User: The target is bacterial shikimate kinase: MNPSPNLFLVGPTGAGKTTIGQRLAAHYGLPFIDLDVEIEARCGMKIADMFEREGEAGFRTRESACLAEFSRREGIVLATGAGAVMDPANRETLAARGTVMMLGVDVDEQLDRLRHDTARPMIAGDDRRGRLESLAEHRNHLYEAIADLIFRGRHESVDDAAPRAIALLERHWKRS

The starting minibinder is: SNKVEKEDGSYVLEQPRMERMLEALKRDVRIAYREYMRAIKEGKPKEEIQEALELYLKMVEDLKELEAKQ

Computed backbone of the complex, before any changes:
């Protein structure tokens, strides 16, 4: 694991990248950046609307540009969108410019956490479990390919999960 | 084999990242080829078959580019 002042969070939707990421940023006294929130702010529209207007390819182009910009900063905690790892250039950027922690979560816990979420185009439709299982089949090996650390999510609150993630980082994250 | 597992199932990956990234991309190249051949076998529309072929070829190029960096 090469030293880096940046912490990048990857993982599937519902893994806790935003909630755990905010706790990690607060603990280390670092800015927290949610890449999806930043993309929406810059475009003035929700990701679902970007998919409808420009398609997935348009969103992925904006995602990669935004990632390239924020990855040049030093001393941030950055939560990436679940699909950012699908682009090999994004994988190289994340691996080169930060310590990467994958937040893992099983499909049953994803389903529970996402039960009221209708805003995510990649999991829209009638068979949400089948969609999540397919995404894991196509993506989990990509998260693992670039990760320095794997954090295993459980059925637990963020108040219980954050201390475990902090303990993992305190032992292994080489900030300089 | 190149990981140090913690008691909660969290772990540290010690296999070199370039090796892991190459392995992941080789896996995806194989899957993309299989999906292309399946689209042909299932008689998908010609546009879908062409899109699957282009995805496969793109991934082969991505693999070649990553291999050149070793």
């Amino acid at each position: 694991m090469n030293p880096s002042p940046n912490l990048f969070l990857v993982g599937p939707t519902g893994a806790g990248k935003t909630t755990i990421g905010q706790r990690l940023a607060a603990h280390y006294g670092l800015p927290f950046i949610d890449l999806d929130v930043e993309i929406e702010a810059r475009c003035g529209m929700k990701i679902a609307d970007m998919f409808e207007r420009e398609g997935e390819a348009g969103f992925r182009t904006r995602e990669s540009a935004c990632l390239a910009e924020f990855s040049r900063r030093e001393g941030i905690v950055l939560a990436t969108g679940a699909g950012a790892v699908m682009d090999p250039a994004n994988r190289e950027t994340l691996a080169a410019r930060g310590t990467v922690m994958m937040l893992g979560v099983d499909v049953d816990e994803q389903l529970d956490r996402l039960r009221h979420d209708t805003a995510r185009p990649m999991i829209a439709g009638d068979d949400r479990r089948g969609r999540l299982e397919s995404l894991a089949e196509h993506r989990n090996h990509l998260y693992e390919a670039i990760a320095d650390l794997i954090f295993r999510g459980r059925h637990e609150s963020v108040d219980d999960a954050a201390p475990r993630a902090i303990a993992l980082l305190e032992r292994h994250w080489k900030r300089s | 084999s190149n990981k140090v597992e913690k008691e909660d199932g969290s772990y540290v990956l010690e296999q070199p990242r370039m090796e892991r990234m190459l392995e992941a991309l080789k896996r995806d190249v194989r899957i993309a080829y299989r999906e292309y051949m399946r689209a042909i076998k299932e008689g998908k529309p010609k546009e879908e078959i062409q899109e699957a072929l282009e995805l496969y070829l793109k991934m082969v190029e991505d693999l070649k580019e990553l291999e050149a960096k070793q």

All structures and binding effects discussed here are computed, not measured. What does Glu35Asp do in the binder's first helix?

Expert: Predicted affinity is about the same. Glu35 has no steady partner, whereas the shorter Asp hydrogen-bonds to target His138. Nearby, binder Ile31 and Arg34 gain contacts, but Arg17 and Met21 lose some, so the changes may cancel. The starting design remains the reference for comparison.

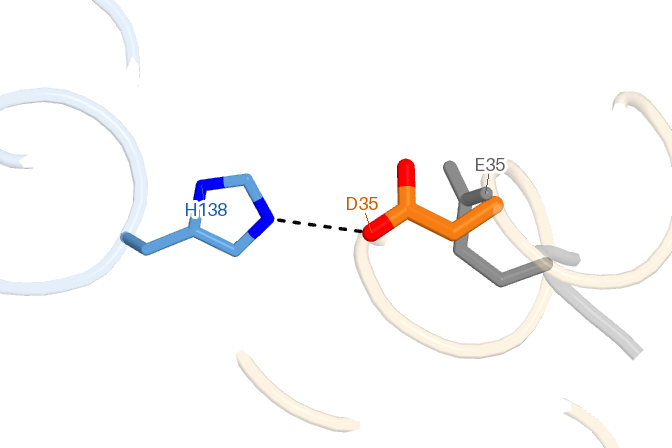
Glu35Asp beside target His138, with the old side chain gray, the new one orange and the target blue. Each close-up shows one of several predicted models, with close polar atoms joined by dashes; the discussion ignores those that don't recur across predictions.

User: What about Arg17Tyr, earlier in that helix?

Expert: It leaves predicted affinity essentially unchanged, and the reference stays. Tyr still rests against target Ala95 and Ile146, but gives up arginine's hydrogen bonds to their backbones and its salt bridge to Asp148. New packing by binder Ala24 and Ile31 may compensate.

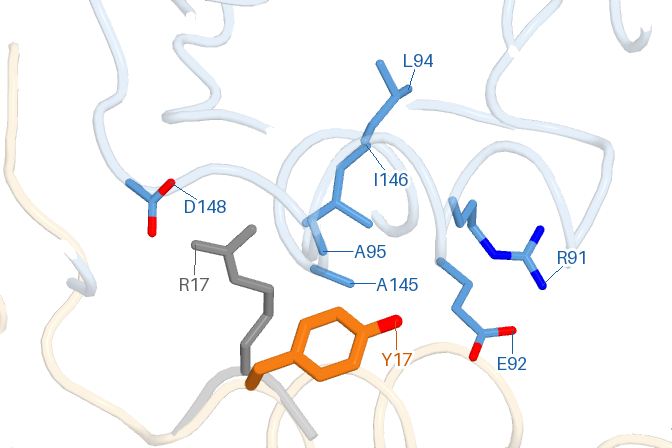
Arg17Tyr with target residues including Ala95, Ile146 and Asp148.

User: And Arg27Tyr?

Expert: Predicted affinity falls, so this mutant is set aside. Binder Arg27 lies against target His141 and hydrogen-bonds to both that residue and the Glu137 backbone. Tyr keeps only the packing, which suggests that its rigid ring cannot place a polar group as the flexible arginine does.

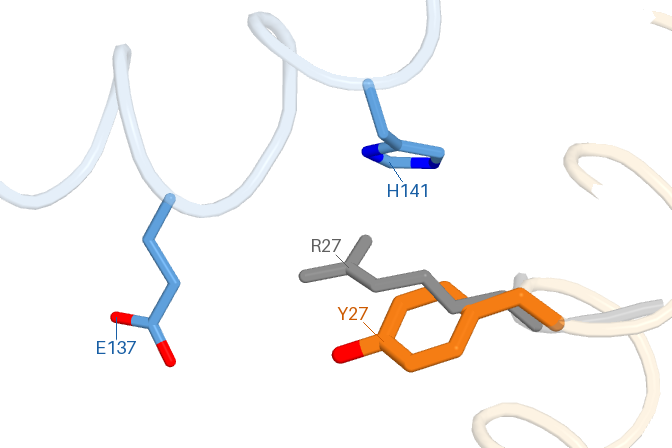
Arg27Tyr with target Glu137 and His141.

User: What happens with Asp8Glu and Ala24Thr together?

Expert: Predicted affinity is far lower, and neither is kept. In the reference, binder Asp8 forms a salt bridge from a loop to target Arg164, while Ala24 in the first helix just grazes target His141, Leu142 and Ala145. The mutant cannot be placed reliably on the target, so its contacts are unknown. Branched Thr might crowd the helix interface, but either substitution could be responsible.

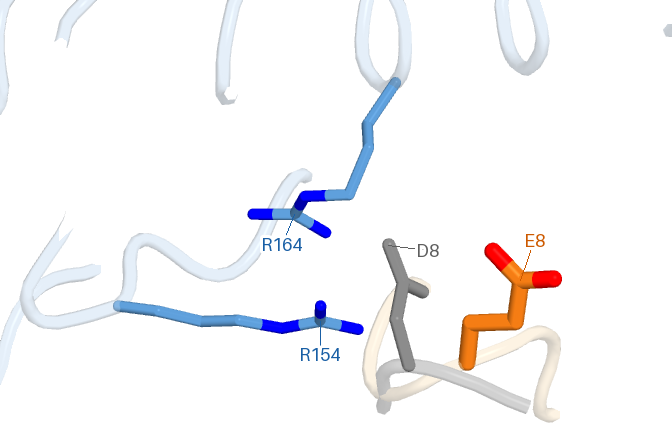
Asp8Glu with target Arg154 and Arg164.

User: How about Ser10Val with Leu13Asn, in the binder's second strand?

Expert: The modelled interaction gets weaker, so the reference stands. Val10 trades serine's hydrogen bond to the target Arg152 backbone for packing against Phe151 and Leu168. Binder Asn13 replaces leucine's packing against target Ala147 and Ile150 with hydrogen bonds to the Glu144 and Ala147 backbones. The salt bridge from binder Asp8 to target Arg164 also disappears. The cost cannot be assigned to either substitution alone.

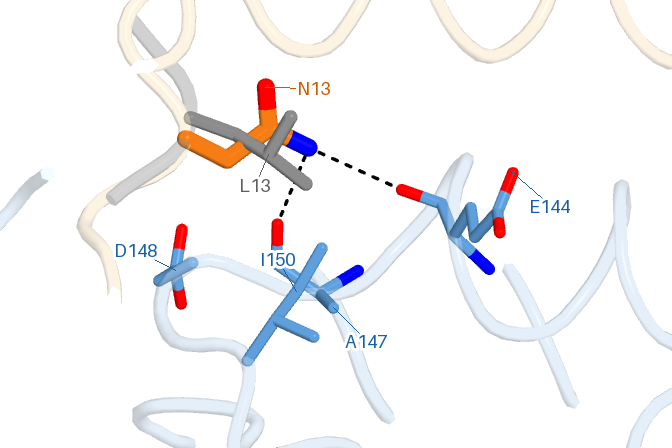
Leu13Asn with target Glu144, Ala147, Asp148 and Ile150.

User: What does Met21Val do in the first helix?

Expert: Predicted affinity falls sharply, and Met stays. Its long, flexible side chain nestles among target Arg91, Glu92, Ala145 and Ile146, whereas Val makes no lasting contact. Valine is also hydrophobic, but probably too short to fill this patch. Binder Lys69 loses its salt bridge to target Glu92 as well.

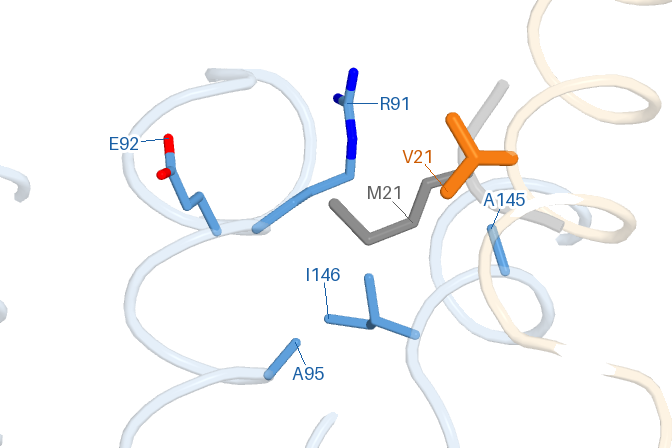
Met21Val with target Arg91, Glu92, Ala95, Ala145 and Ile146.

User: And Lys6Glu, in the first strand?

Expert: Predicted affinity rises. Binder Lys6 holds a positive charge close to target Arg171, and Glu forms a salt bridge there instead, while preserving the packing against Leu168 and the hydrogen bond to His172. Turning repulsion into attraction is the likely reason for the gain. This mutant becomes the reference.

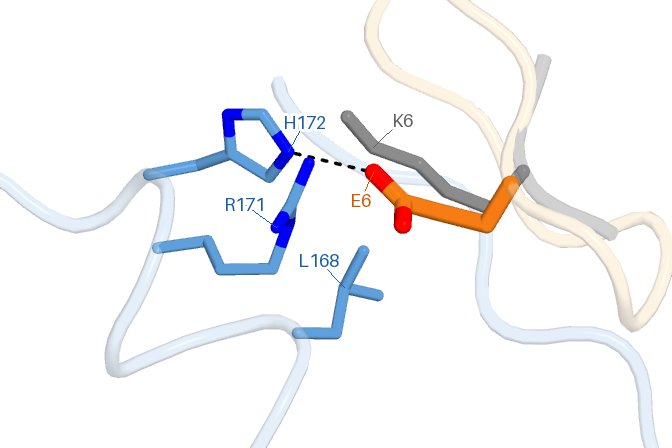
Lys6Glu with target Leu168, Arg171 and His172.

User: How does Arg27Leu compare with that?

Expert: The modelled interaction gets much weaker, so Arg is retained. Leu still touches target His141 but cannot hydrogen-bond to it. Neighbouring binder Asp28 also stops packing against His141 and gains a salt bridge to target Arg91. A purely hydrophobic side chain seems ill suited to this polar spot.

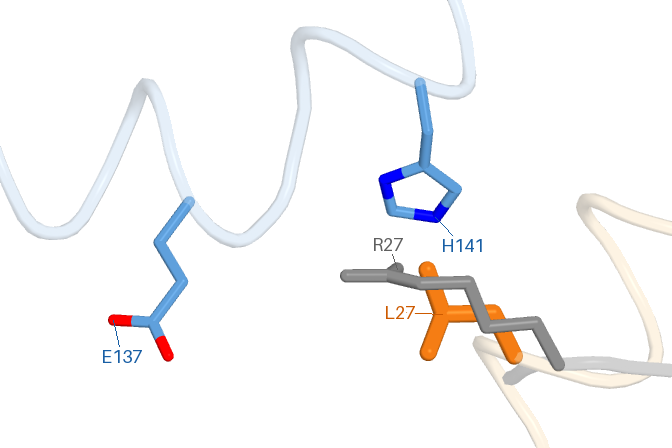
Arg27Leu with target Glu137 and His141.

User: What about Asp28Ser, next door?

Expert: Predicted affinity is higher, and Ser28 joins Glu6 in the reference. Ser keeps aspartate's hydrogen bond to target His141, though not its packing. Binder Ala24 now sits against His141 and bonds to it through its backbone, and binder Ile31 meets target Glu137. The smaller, neutral residue may let the helix settle better, despite losses that include the hydrogen bond from binder Arg27 to His141.

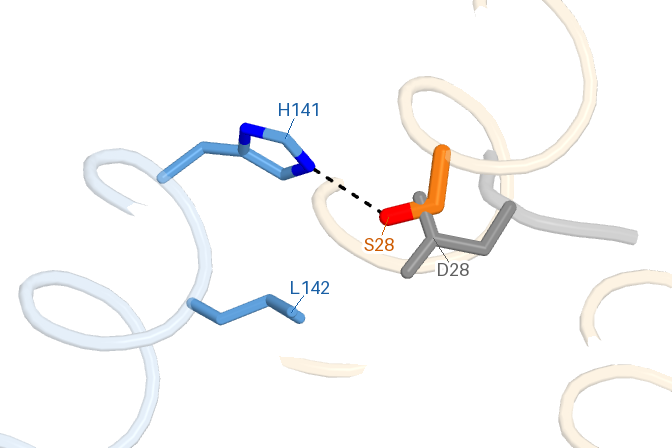
Asp28Ser with target His141 and Leu142.

User: What does Ala24Ser do?

Expert: Predicted affinity is lower, so Ala stays. Ser adds hydrogen bonding to target His141 but loses alanine's packing against it, and binder Asp62 loses a salt bridge to target Arg91. A snug methyl group may be worth more here than a hydroxyl, which must shed water to make its bonds.

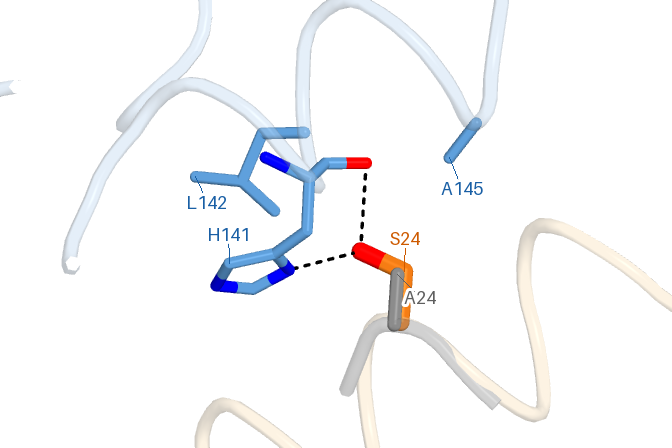
Ala24Ser with target His141, Leu142 and Ala145.

User: And Arg27Lys?

Expert: There is little change in predicted affinity, and the reference is kept. By now binder Arg27 only leans on target His141, and Lys, also long and positive, does likewise. Binder Asp62 loses contact with target Pro88 and Arg91, without an evident cost.

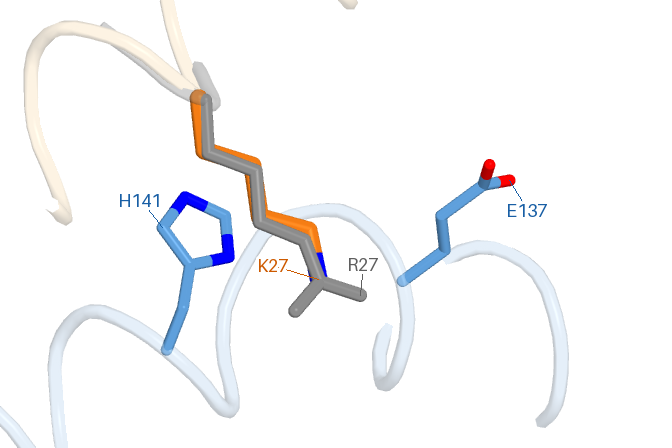
Arg27Lys with target Glu137 and His141.

User: What happens when Leu13Asn is paired with Asp62Gln, in the second helix?

Expert: The modelled interaction gets stronger, and both substitutions enter the reference. Binder Asn13 again exchanges leucine's packing for hydrogen bonds to the target Glu144 and Ala147 backbones, keeping its main-chain pairing with Asp148. Binder Gln62 stays against target Pro88 and replaces the salt bridge to Arg91 with a hydrogen bond. Amides suit such polar partners, but neither substitution is tested alone, and Asn13 also appears in an earlier mutant with lower predicted affinity, so the credit is unresolved.

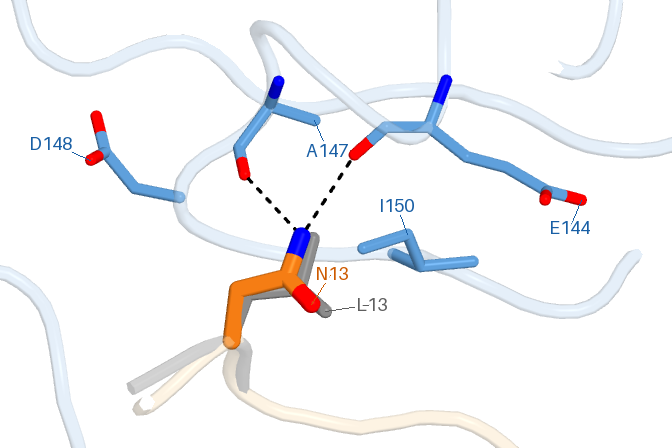
Leu13Asn with target Glu144, Ala147, Asp148 and Ile150.

User: How does Ala24Gly fare?

Expert: Predicted affinity falls, leaving the reference as it is. Alanine's packing and backbone hydrogen bond with target His141 are gone, and Gly only brushes the surface. Binder Met21 also loses touch with target Ala145. Removing the methyl probably leaves a gap, and glycine may loosen the helix too.

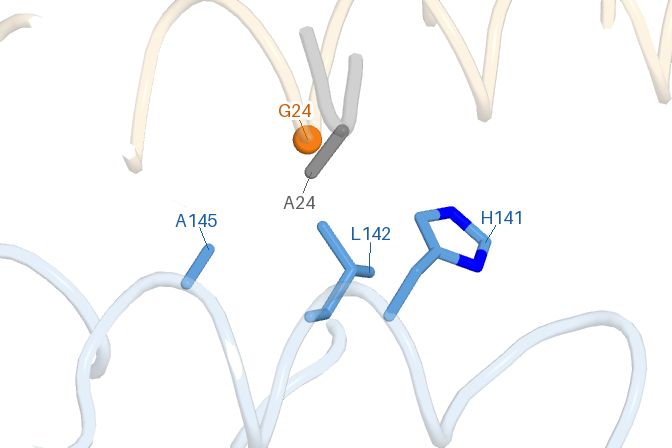
Ala24Gly with target His141, Leu142 and Ala145.

User: What about Arg27Gln?

Expert: Predicted affinity holds about level, so Arg remains. Gln lies against target His141 just as Arg does, and nothing else changes. In this reference, a flexible side chain with a polar tip appears sufficient, even without a charge.

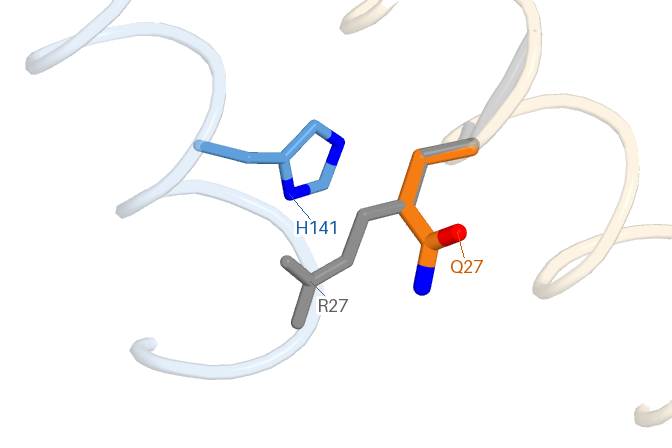
Arg27Gln with target His141.

User: And Ser10Val together with Val12Tyr?

Expert: Predicted affinity is lower, and the pair is not carried forward. In the reference, binder Ser10 contacts target Arg152 and Leu168, while binder Val12 rests on target Leu149 and His172. In the mutant, Val10 takes over binder Tyr11's backbone pairing with target Ile150, and binder Tyr12 pairs with target Asp148. The strand appears to slip out of register, which new salt bridges to target Arg152 and Arg154 seemingly cannot offset. Either substitution, or both, could drive the shift.

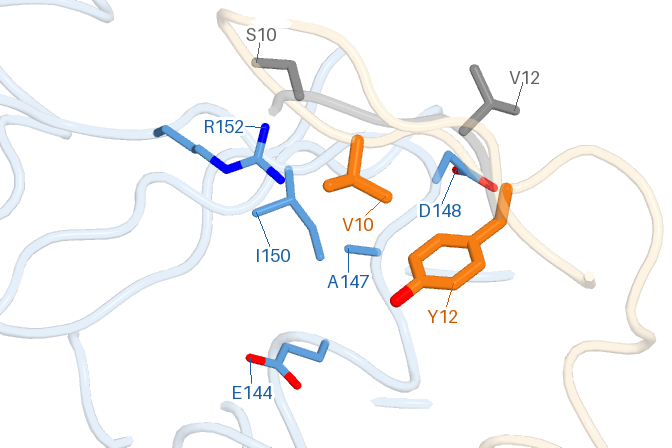
Ser10Val and Val12Tyr, with the old binder laid onto the new pose, beside target Glu144, Ala147, Asp148, Ile150 and Arg152.

User: Which design is best overall?

Expert: The reference carrying Lys6Glu, Leu13Asn, Asp28Ser and Asp62Gln. Its predicted affinity is far higher than that of the start, and its interface is modelled with confidence.

Its sequence is: SNKVEEEDGSYVNEQPRMERMLEALKRSVRIAYREYMRAIKEGKPKEEIQEALELYLKMVEQLKELEAKQ

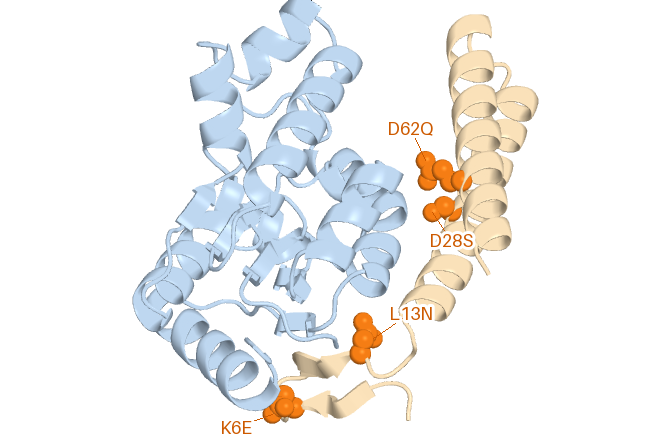
The final complex, with the target pale blue, the binder pale orange and the side chains that differ from the start as orange spheres.

User: What does this target want from a binder?

Expert: The predictions favor a strand paired with the target backbone, binder Tyr11 to Ile150 and binder Asn13 to Asp148, with acidic binder residues at 6 and 8 facing target Arg171 and Arg164. Asn13 and Gln62 are supported as a pair.

In the binder's first helix, they favor a long hydrophobic residue like Met at 21, reaching target Ala145 and Ile146. Around target His141, the preference is for Ala at binder position 24, a small hydrogen-bonding Ser at 28, and a flexible polar residue such as Arg, Lys or Gln at 27. Binder positions 17 and 35 tolerate the substitutions tried.

The predictions argue against a positive charge at binder position 6, a short side chain at 21, Gly or Ser at 24, and Leu or Tyr at 27. They also disfavor Asp8Glu with Ala24Thr, and both combinations containing Ser10Val.